The target is restriction endonuclease subunit S from Pseudomonadota, possibly a single domain of it: MRKSRGGGRSNPFFCQNVLWKTLGEVGELVRGNGLTKKDLTDDGVPAIHYGQIYTRYGLSTEKTLSFVSTELAKRLRKVDTGDVVITNTSENLADVGKSLVYLGKEQAVTGGHATIFKPNKQIILGKYFAYFTQTDNFATQKRKYAKGTKVIDVSTNDMAKLKIPIPPLSVQSQIVAILDTFDTLTQSISDGLPKEIQLRQQQYEYYREQLLTFG

The starting design is a 64-residue minibinder: MPRSPLQRQYRRQLRLARLAERRLRRFKRDVIRAGGDPRYIRAIERPLRDDSELVRRLRRKVYQ

Predicted starting complex, target first:
């Protein structure tokens, strides 16, 4: 059998086929514990309640909306700067798995209805991951593991099996920059043309899917 | 001299749309220069065209 000339190094920025890796391969997943809404205070240790991820937070935050007492925080799972807090539980299948990138300087805590994704920063950017969790591709994958009818739950072990495309970090960074700009543009209050705003939101969601699934 | 509130909104949106256009064009240029997978080019071609149209429409609203 005749061999062709050996292959050269591929350009890390432009692999012909983007590798898909599991979440467990690109970071650590740790489920939170023990936080209820009654535990929330106006000051203390920063705390992320999963319900607020659905209703009040955007993609990332530098400051939590709520806190817990120092004594309680000692028993709760810790969220470090750069971690991504992902909801495990929802009454709505479409909403389960919503994520928040924590960018605060102080260590925070979270509860048992969230999983903490601790990205391997040499492999994946937290915002790239968070934008991917907004795609239809991610939603389709999580539906395979979602359990329950009235209260939907996706276990941490099952979350670890979900797959995400891993282009080089420079590509991830450029995609994040593009999506940040579109997100800001879409959120800007528009000139009173509601139909055009709706069309642009639909186009943004389509382009987000295309940019983050490479296809 | 001062623009109306609606004109200020259009100017902000125009700045954001032009920023998106620049970032999409840079991404396309970088892929082409590196000889990258054409799937990356295809993924941003439609967003780039739609964003360029938006820039033109917003320029008309800003400058009439």
């Amino acid at each position: 059998m005749r061999k062709s000339r050996g292959g050269g190094r591929s350009n890390p920025f432009f692999c012909q086929n983007v590798l898909w890796k599991t979440l467990g391969e690109v970071g650590e997943l740790v489920r939170g514990n023990g936080l209820t809404k009654k535990d929330l205070t106006d000051d203390g240790v920063p705390a992320i309640h999963y319900g607020q991820i659905y209703t009040r937070y955007g993609l990332s935050t530098e400051k939590t909306l709520s806190f817990v007492s120092t004594e309680l925080a000692k028993r709760l799972r810790k969220v470090d700067t750069g971690d991504v807090v992902i909801t495990n539980t929802s009454e709505n299948l479409a909403d389960v798995g919503k994520s928040l990138v924590y960018l605060g300087k102080e260590q925070a805590v979270t509860g048992g209805h969230a999983t903490i994704f601790k990205p391997n920063k040499q492999i994946i950017l937290g915002k790239y991951f968070a934008y991917f969790t907004q795609t239809d591709n991610f939603a389709t994958q999580k539906r395979k593991y979602a359990k329950g009818t009235k209260v939907i739950d996706v276990s941490t072990n099952d979350m670890a099996k979900l797959k995400i495309p891993i282009p080089p970090l420079s590509v991830q960074s450029q995609i994040v920059a593009i999506l940040d700009t579109f997100d800001t543009l879409t959120q800007s209050i528009s000139d009173g043309l509601p139909k055009e705003i709706q069309l642009r939101q639909q186009q943004y969601e389509y382009y987000r899917e295309q940019l983050l699934t490479f296809g | 001299m001062p623009r109306s509130p609606l004109q200020r909104q259009y100017r902000r949106q125009l700045r954001l749309a032009r920023l998106a256009e620049r970032r999409l064009r840079r991404f396309k240029r970088d892929v082409i220069r590196a000889g990258g997978d054409p799937r990356y080019i295809r993924a941003i071609e439609r967003p780039l065209r739609d964003d360029s149209e938006l820039v033109r429409r917003l320029r008309r609203k800003v400058y009439q």

The site is mostly helical. Binder helix 1 lies along target residues Q174 to I189, where nonpolar I178, F182 and L185 sit among polar side chains, and its far end reaches target F14. A loop leads into binder helix 2, which meets target R200, Y207, Q210, L211 and F214.

All structures and binding outcomes here are computed, not measured. Each round makes one edit to the parent sequence, meaning the best design so far.

## Round 1: A43L

Incorporating A43L is predicted to reduce affinity sharply. In the parent sequence, A43 on helix 2 rests against target Q210. With leucine there, the binder cannot be placed reliably on the target. A plausible reading is that the helices approach closely enough to admit a methyl group but not a larger, branched side chain. A43 stays.

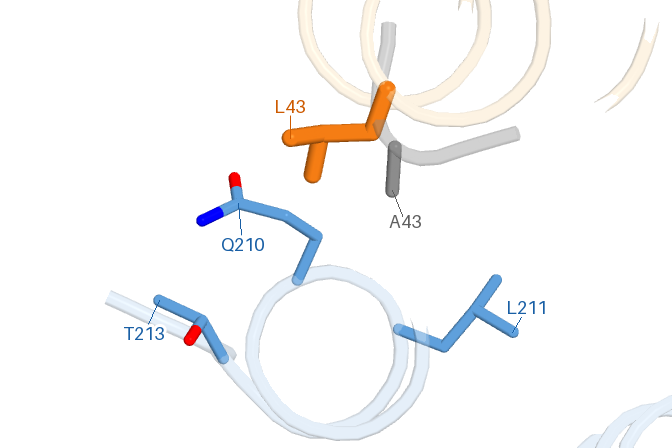
The A43L edit, with the old side chain in gray, the new one in orange, and target Q210, L211 and T213 in blue. In every panel, a dashed line is a polar contact in that particular model; a bond that most other predictions lack is treated as absent in the text.

## Round 2: D37V

Checked computationally, D37V looks like a downgrade. D37 sits in the binder's loop and leans on target Q16, whereas valine only grazes target F14. The edit appears to give up a polar residue well suited to a loop without gaining useful nonpolar packing. We keep aspartate.

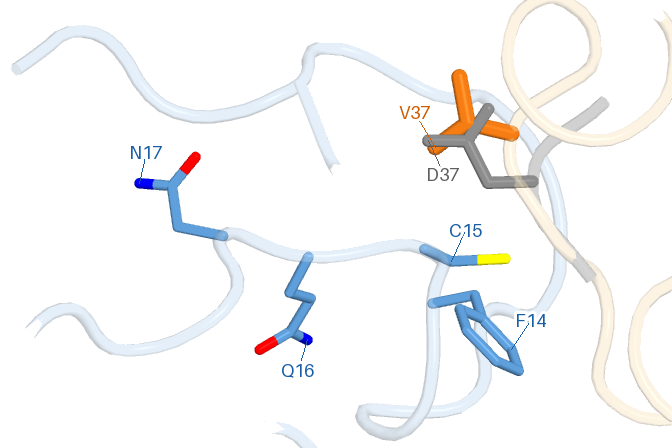
D37V with target F14, C15, Q16 and N17.

## Round 3: L19N

L19N is predicted to weaken binding. Leucine on helix 1 packs against target T181, which the more polar asparagine hardly reaches. One turn along, binder R23 also loses its hydrogen bond to the backbone of target A177. L19 may therefore both cover the threonine and steady a neighbor, and it is retained.

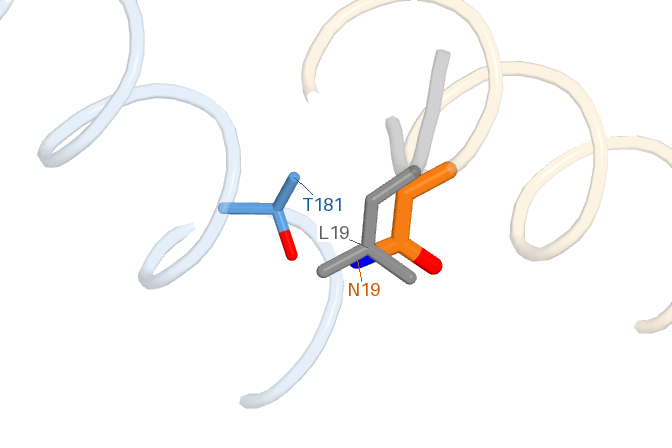
L19N beside target T181.

## Round 4: F27S

Versus the parent sequence, F27S is expected to bind far worse. F27, on helix 1, lies against target Q174 and I178, and the serine variant has no dependable bound arrangement. A small hydroxyl side chain probably cannot replace the nonpolar surface that covers I178. The edit is dropped.

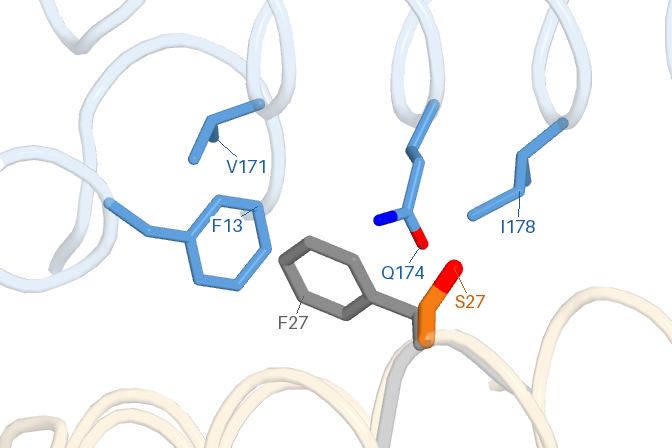
F27S laid onto the parent's pose, with target F13, V171, Q174 and I178.

## Round 5: L16Q

Predicted affinity for the L16Q variant falls steeply. Binder L16 on helix 1 contacts target T184 and L185; after the edit, the binder's placement is uncertain. Leucine against leucine is a typical hydrophobic pairing between helices, and burying an amide there would likely cost hydrogen bonds to water. L16 remains.

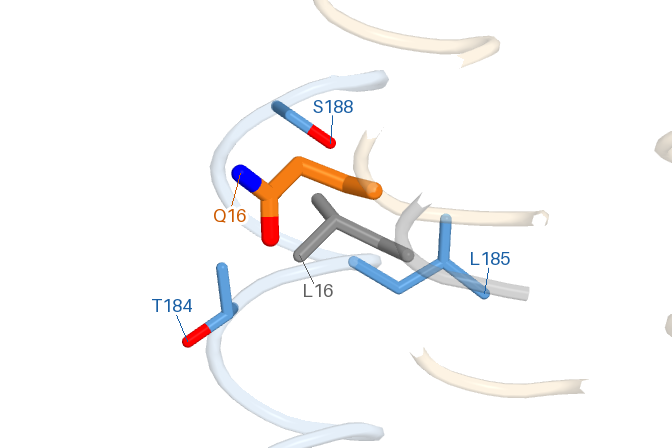
L16Q with target T184, L185 and S188.

## Round 6: F27W

Introducing F27W is expected to cut affinity severely. Phenylalanine fits against target Q174 and I178, but tryptophan yields no convincing complex. Its double ring may be too large for the space. Together with serine, this suggests that position 27 needs nonpolar bulk within a size limit. The parent sequence is unchanged.

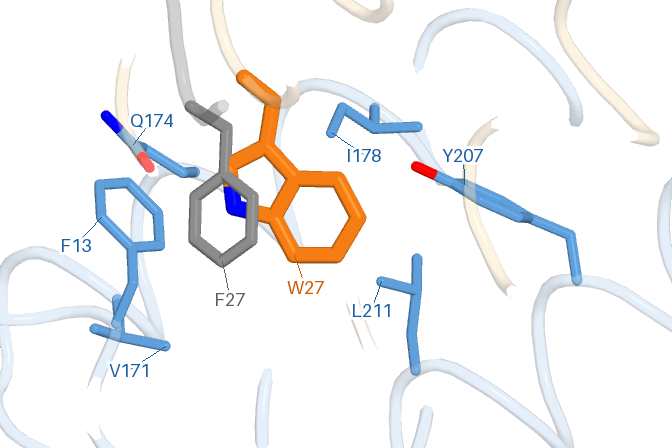
F27W among target F13, V171, Q174, I178, Y207 and L211.

## Round 7: D37F

In the model, D37F looks like a major downgrade. The parent's loop aspartate contacts target Q16, while the variant settles into no trustworthy position, so its contacts cannot be read. Both nonpolar replacements have now lost ground, which may reflect the loop's shape or its exposure to water. D37 stays.

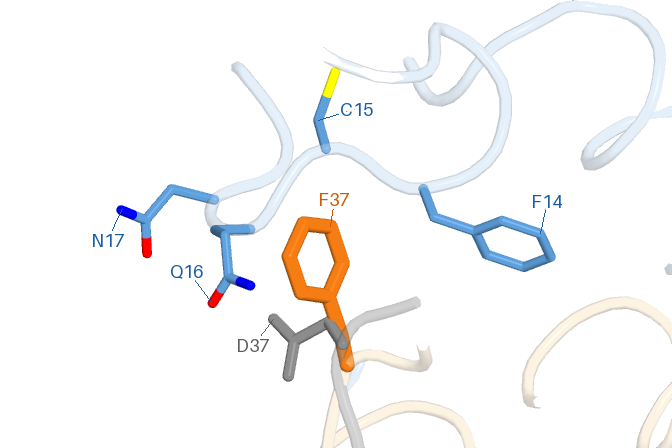
D37F overlaid on the parent's pose, near target F14, C15, Q16 and N17.

## Round 8: Q9R

Q9R improves predicted binding. Q9, early in helix 1, sits at the rim of the interface and brushes target I189, S190 and D191. Arginine makes only a light contact with D191. Attraction between their opposite charges could help, but no salt bridge appears, and the contacts alone do not explain the gain. Q9R enters the parent sequence.

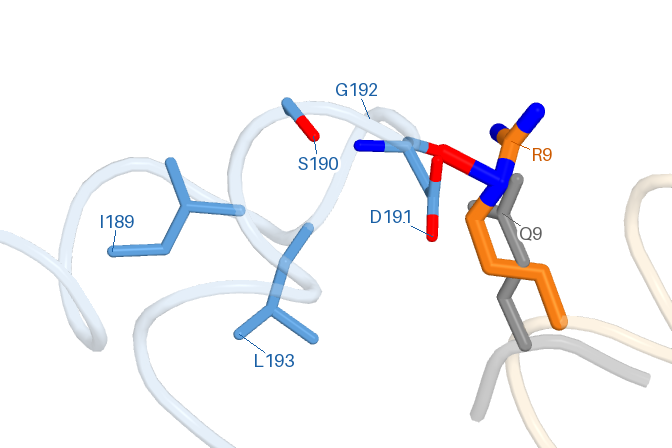
Q9R with target residues I189 through L193, including D191.

## Round 9: I44W

Against the new parent sequence, I44W is predicted to bind much worse. I44 on helix 2 packs against target L211. Tryptophan contacts both Q210 and L211, the binder shifts, and binder P47 picks up target Y206. Added contacts need not mean a better fit: the large ring may push the helices out of a more favorable alignment. We keep I44.

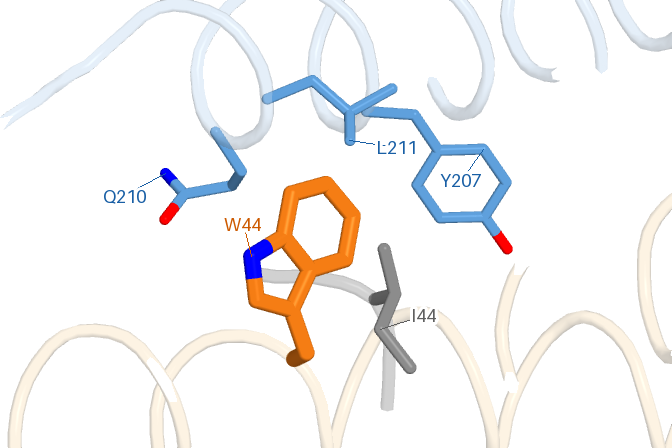
I44W with target Y207, Q210 and L211.

## Round 10: L54E

Computed affinity for L54E goes down sharply. In the current parent, L54 on helix 2 sits against target L185. Glutamate merely skims target R200, the binder moves, and binder Y40 loses its packing with target F214. A nearby opposite charge apparently cannot repay the lost hydrophobic contact. The edit is discarded.

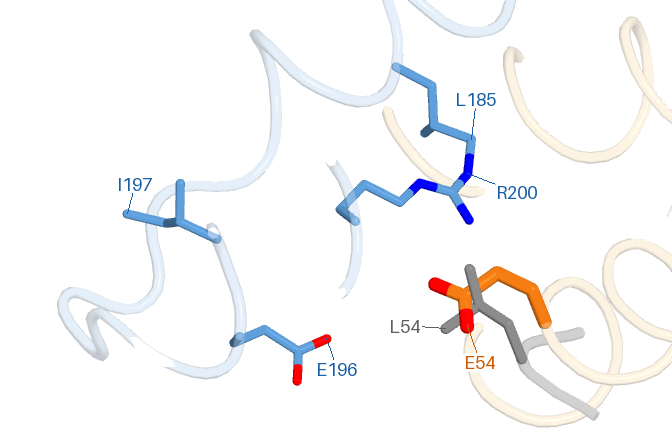
L54E with target L185, E196, I197 and R200.

## Round 11: L24E

Incorporating L24E is predicted to lower affinity greatly. L24, on helix 1, bridges target I178 and F182, while glutamate keeps only the F182 contact. Beyond the lost packing, holding a carboxylate against this nonpolar patch probably carries a heavy desolvation cost. L24 is retained.

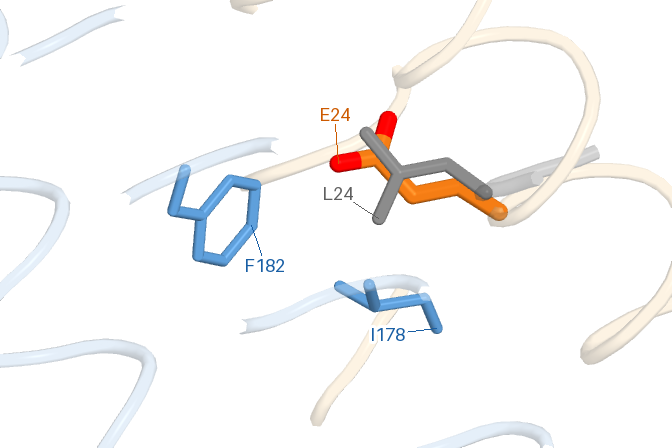
L24E facing target I178 and F182.

## Round 12: V31E

When modelled, V31E looks like a large step down. Valine, late in helix 1, packs against target F14. Glutamate gives that up and scarcely reaches target V171. Neither target side chain can balance a charge, which likely explains the preference for valine. V31 stays.

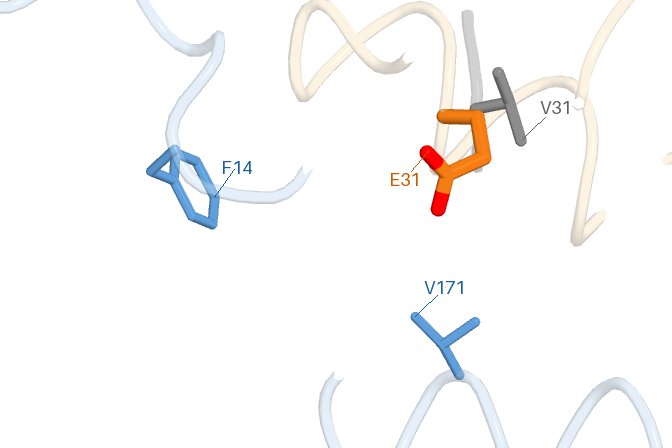
V31E with target F14 and V171.

## Round 13: R23G

R23G greatly weakens predicted binding. R23 on helix 1 lies against target A177 and hydrogen-bonds to both its backbone and target T181. The glycine variant has no reliable placement. Glycine removes the side chain and also tends to destabilize helices, and this round cannot separate the two effects. We keep arginine.

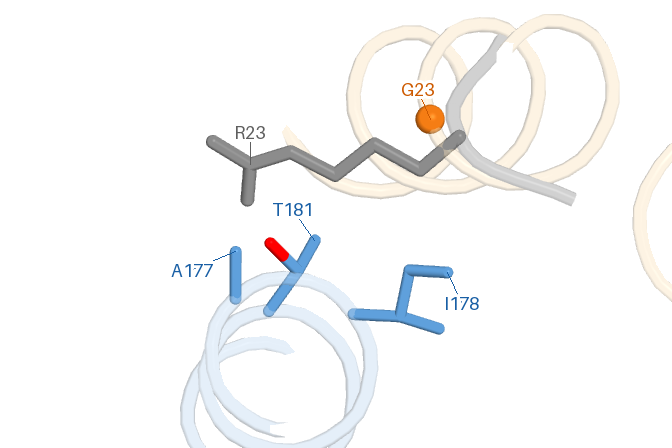
R23G with target A177, I178 and T181.

## Round 14: F27L

Versus the parent sequence, F27L is predicted to bind far better. In this parent, F27 contacts target F14, Q174, I178 and L211. Leucine keeps Q174 and I178, and its own backbone forms a hydrogen bond to Q174. The binder repositions and gains contacts elsewhere: R23 meets target I178, L24 meets target L211, and Y40 hydrogen-bonds to the backbone of L211.

Leucine seems to preserve the nonpolar cover that serine lacks, while letting the helices seat better than either aromatic ring allows. F27L joins Q9R in the parent sequence.

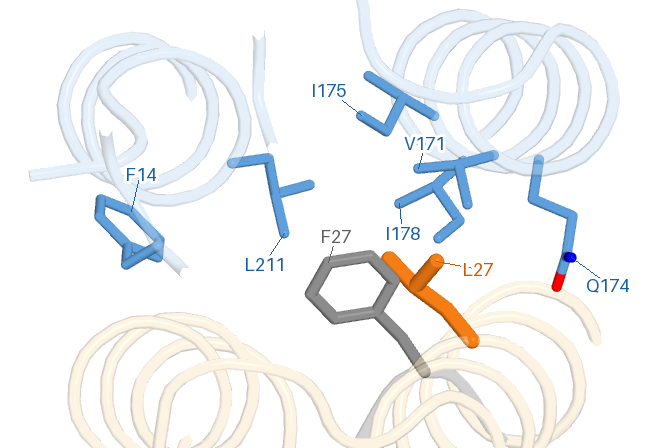
F27L among target F14, V171, Q174, I175, I178 and L211.

## Round 15: I44W

Predicted affinity for I44W, now alongside L27, drops steeply. Here I44 only lightly touches target L211, which might suggest spare room, yet the tryptophan variant has no credible bound position. Losses in two backgrounds suggest that the ring is too bulky for this spot. The edit is not carried forward.

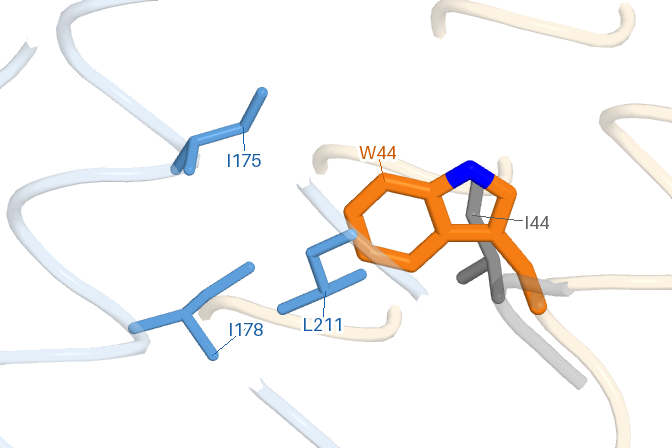
I44W laid onto the parent's pose, with target I175, I178 and L211.

## What the target wants

The best design carries Q9R and F27L and is predicted to bind far better than the start, with a confidently modelled interface: MPRSPLQRRYRRQLRLARLAERRLRRLKRDVIRAGGDPRYIRAIERPLRDDSELVRRLRRKVYQ

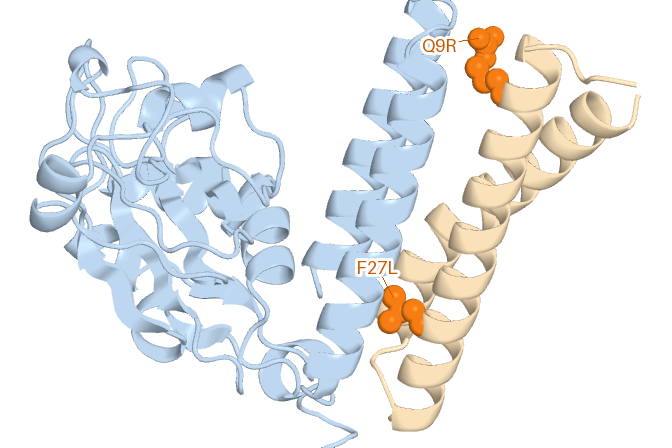
The whole final complex, with the target in pale blue, the binder in pale orange, and the Q9R and F27L side chains as orange spheres.

The predictions favor a stripe of leucines on binder helix 1: L16 against target T184 and L185, L19 against T181, L24 against I178, F182 and L211, and L27 against Q174 and I178. At position 27, leucine is preferred to phenylalanine, and both to serine or tryptophan. Beside this stripe, binder R23 supplies hydrogen bonds to target A177 and T181. At the edges, the models prefer arginine to glutamine at position 9, near target D191, and aspartate to valine or phenylalanine at loop position 37.

On helix 2, they favor a small A43 against target Q210 and isoleucine over tryptophan at position 44. Nonpolar V31 and L54 are each preferred to glutamate, although both were tested before F27L and neither is a main contact in the final complex. The changes to avoid, by these predictions, are polar or charged replacements along the hydrophobic face, glycine at position 23, and oversized side chains at positions 27, 43 and 44.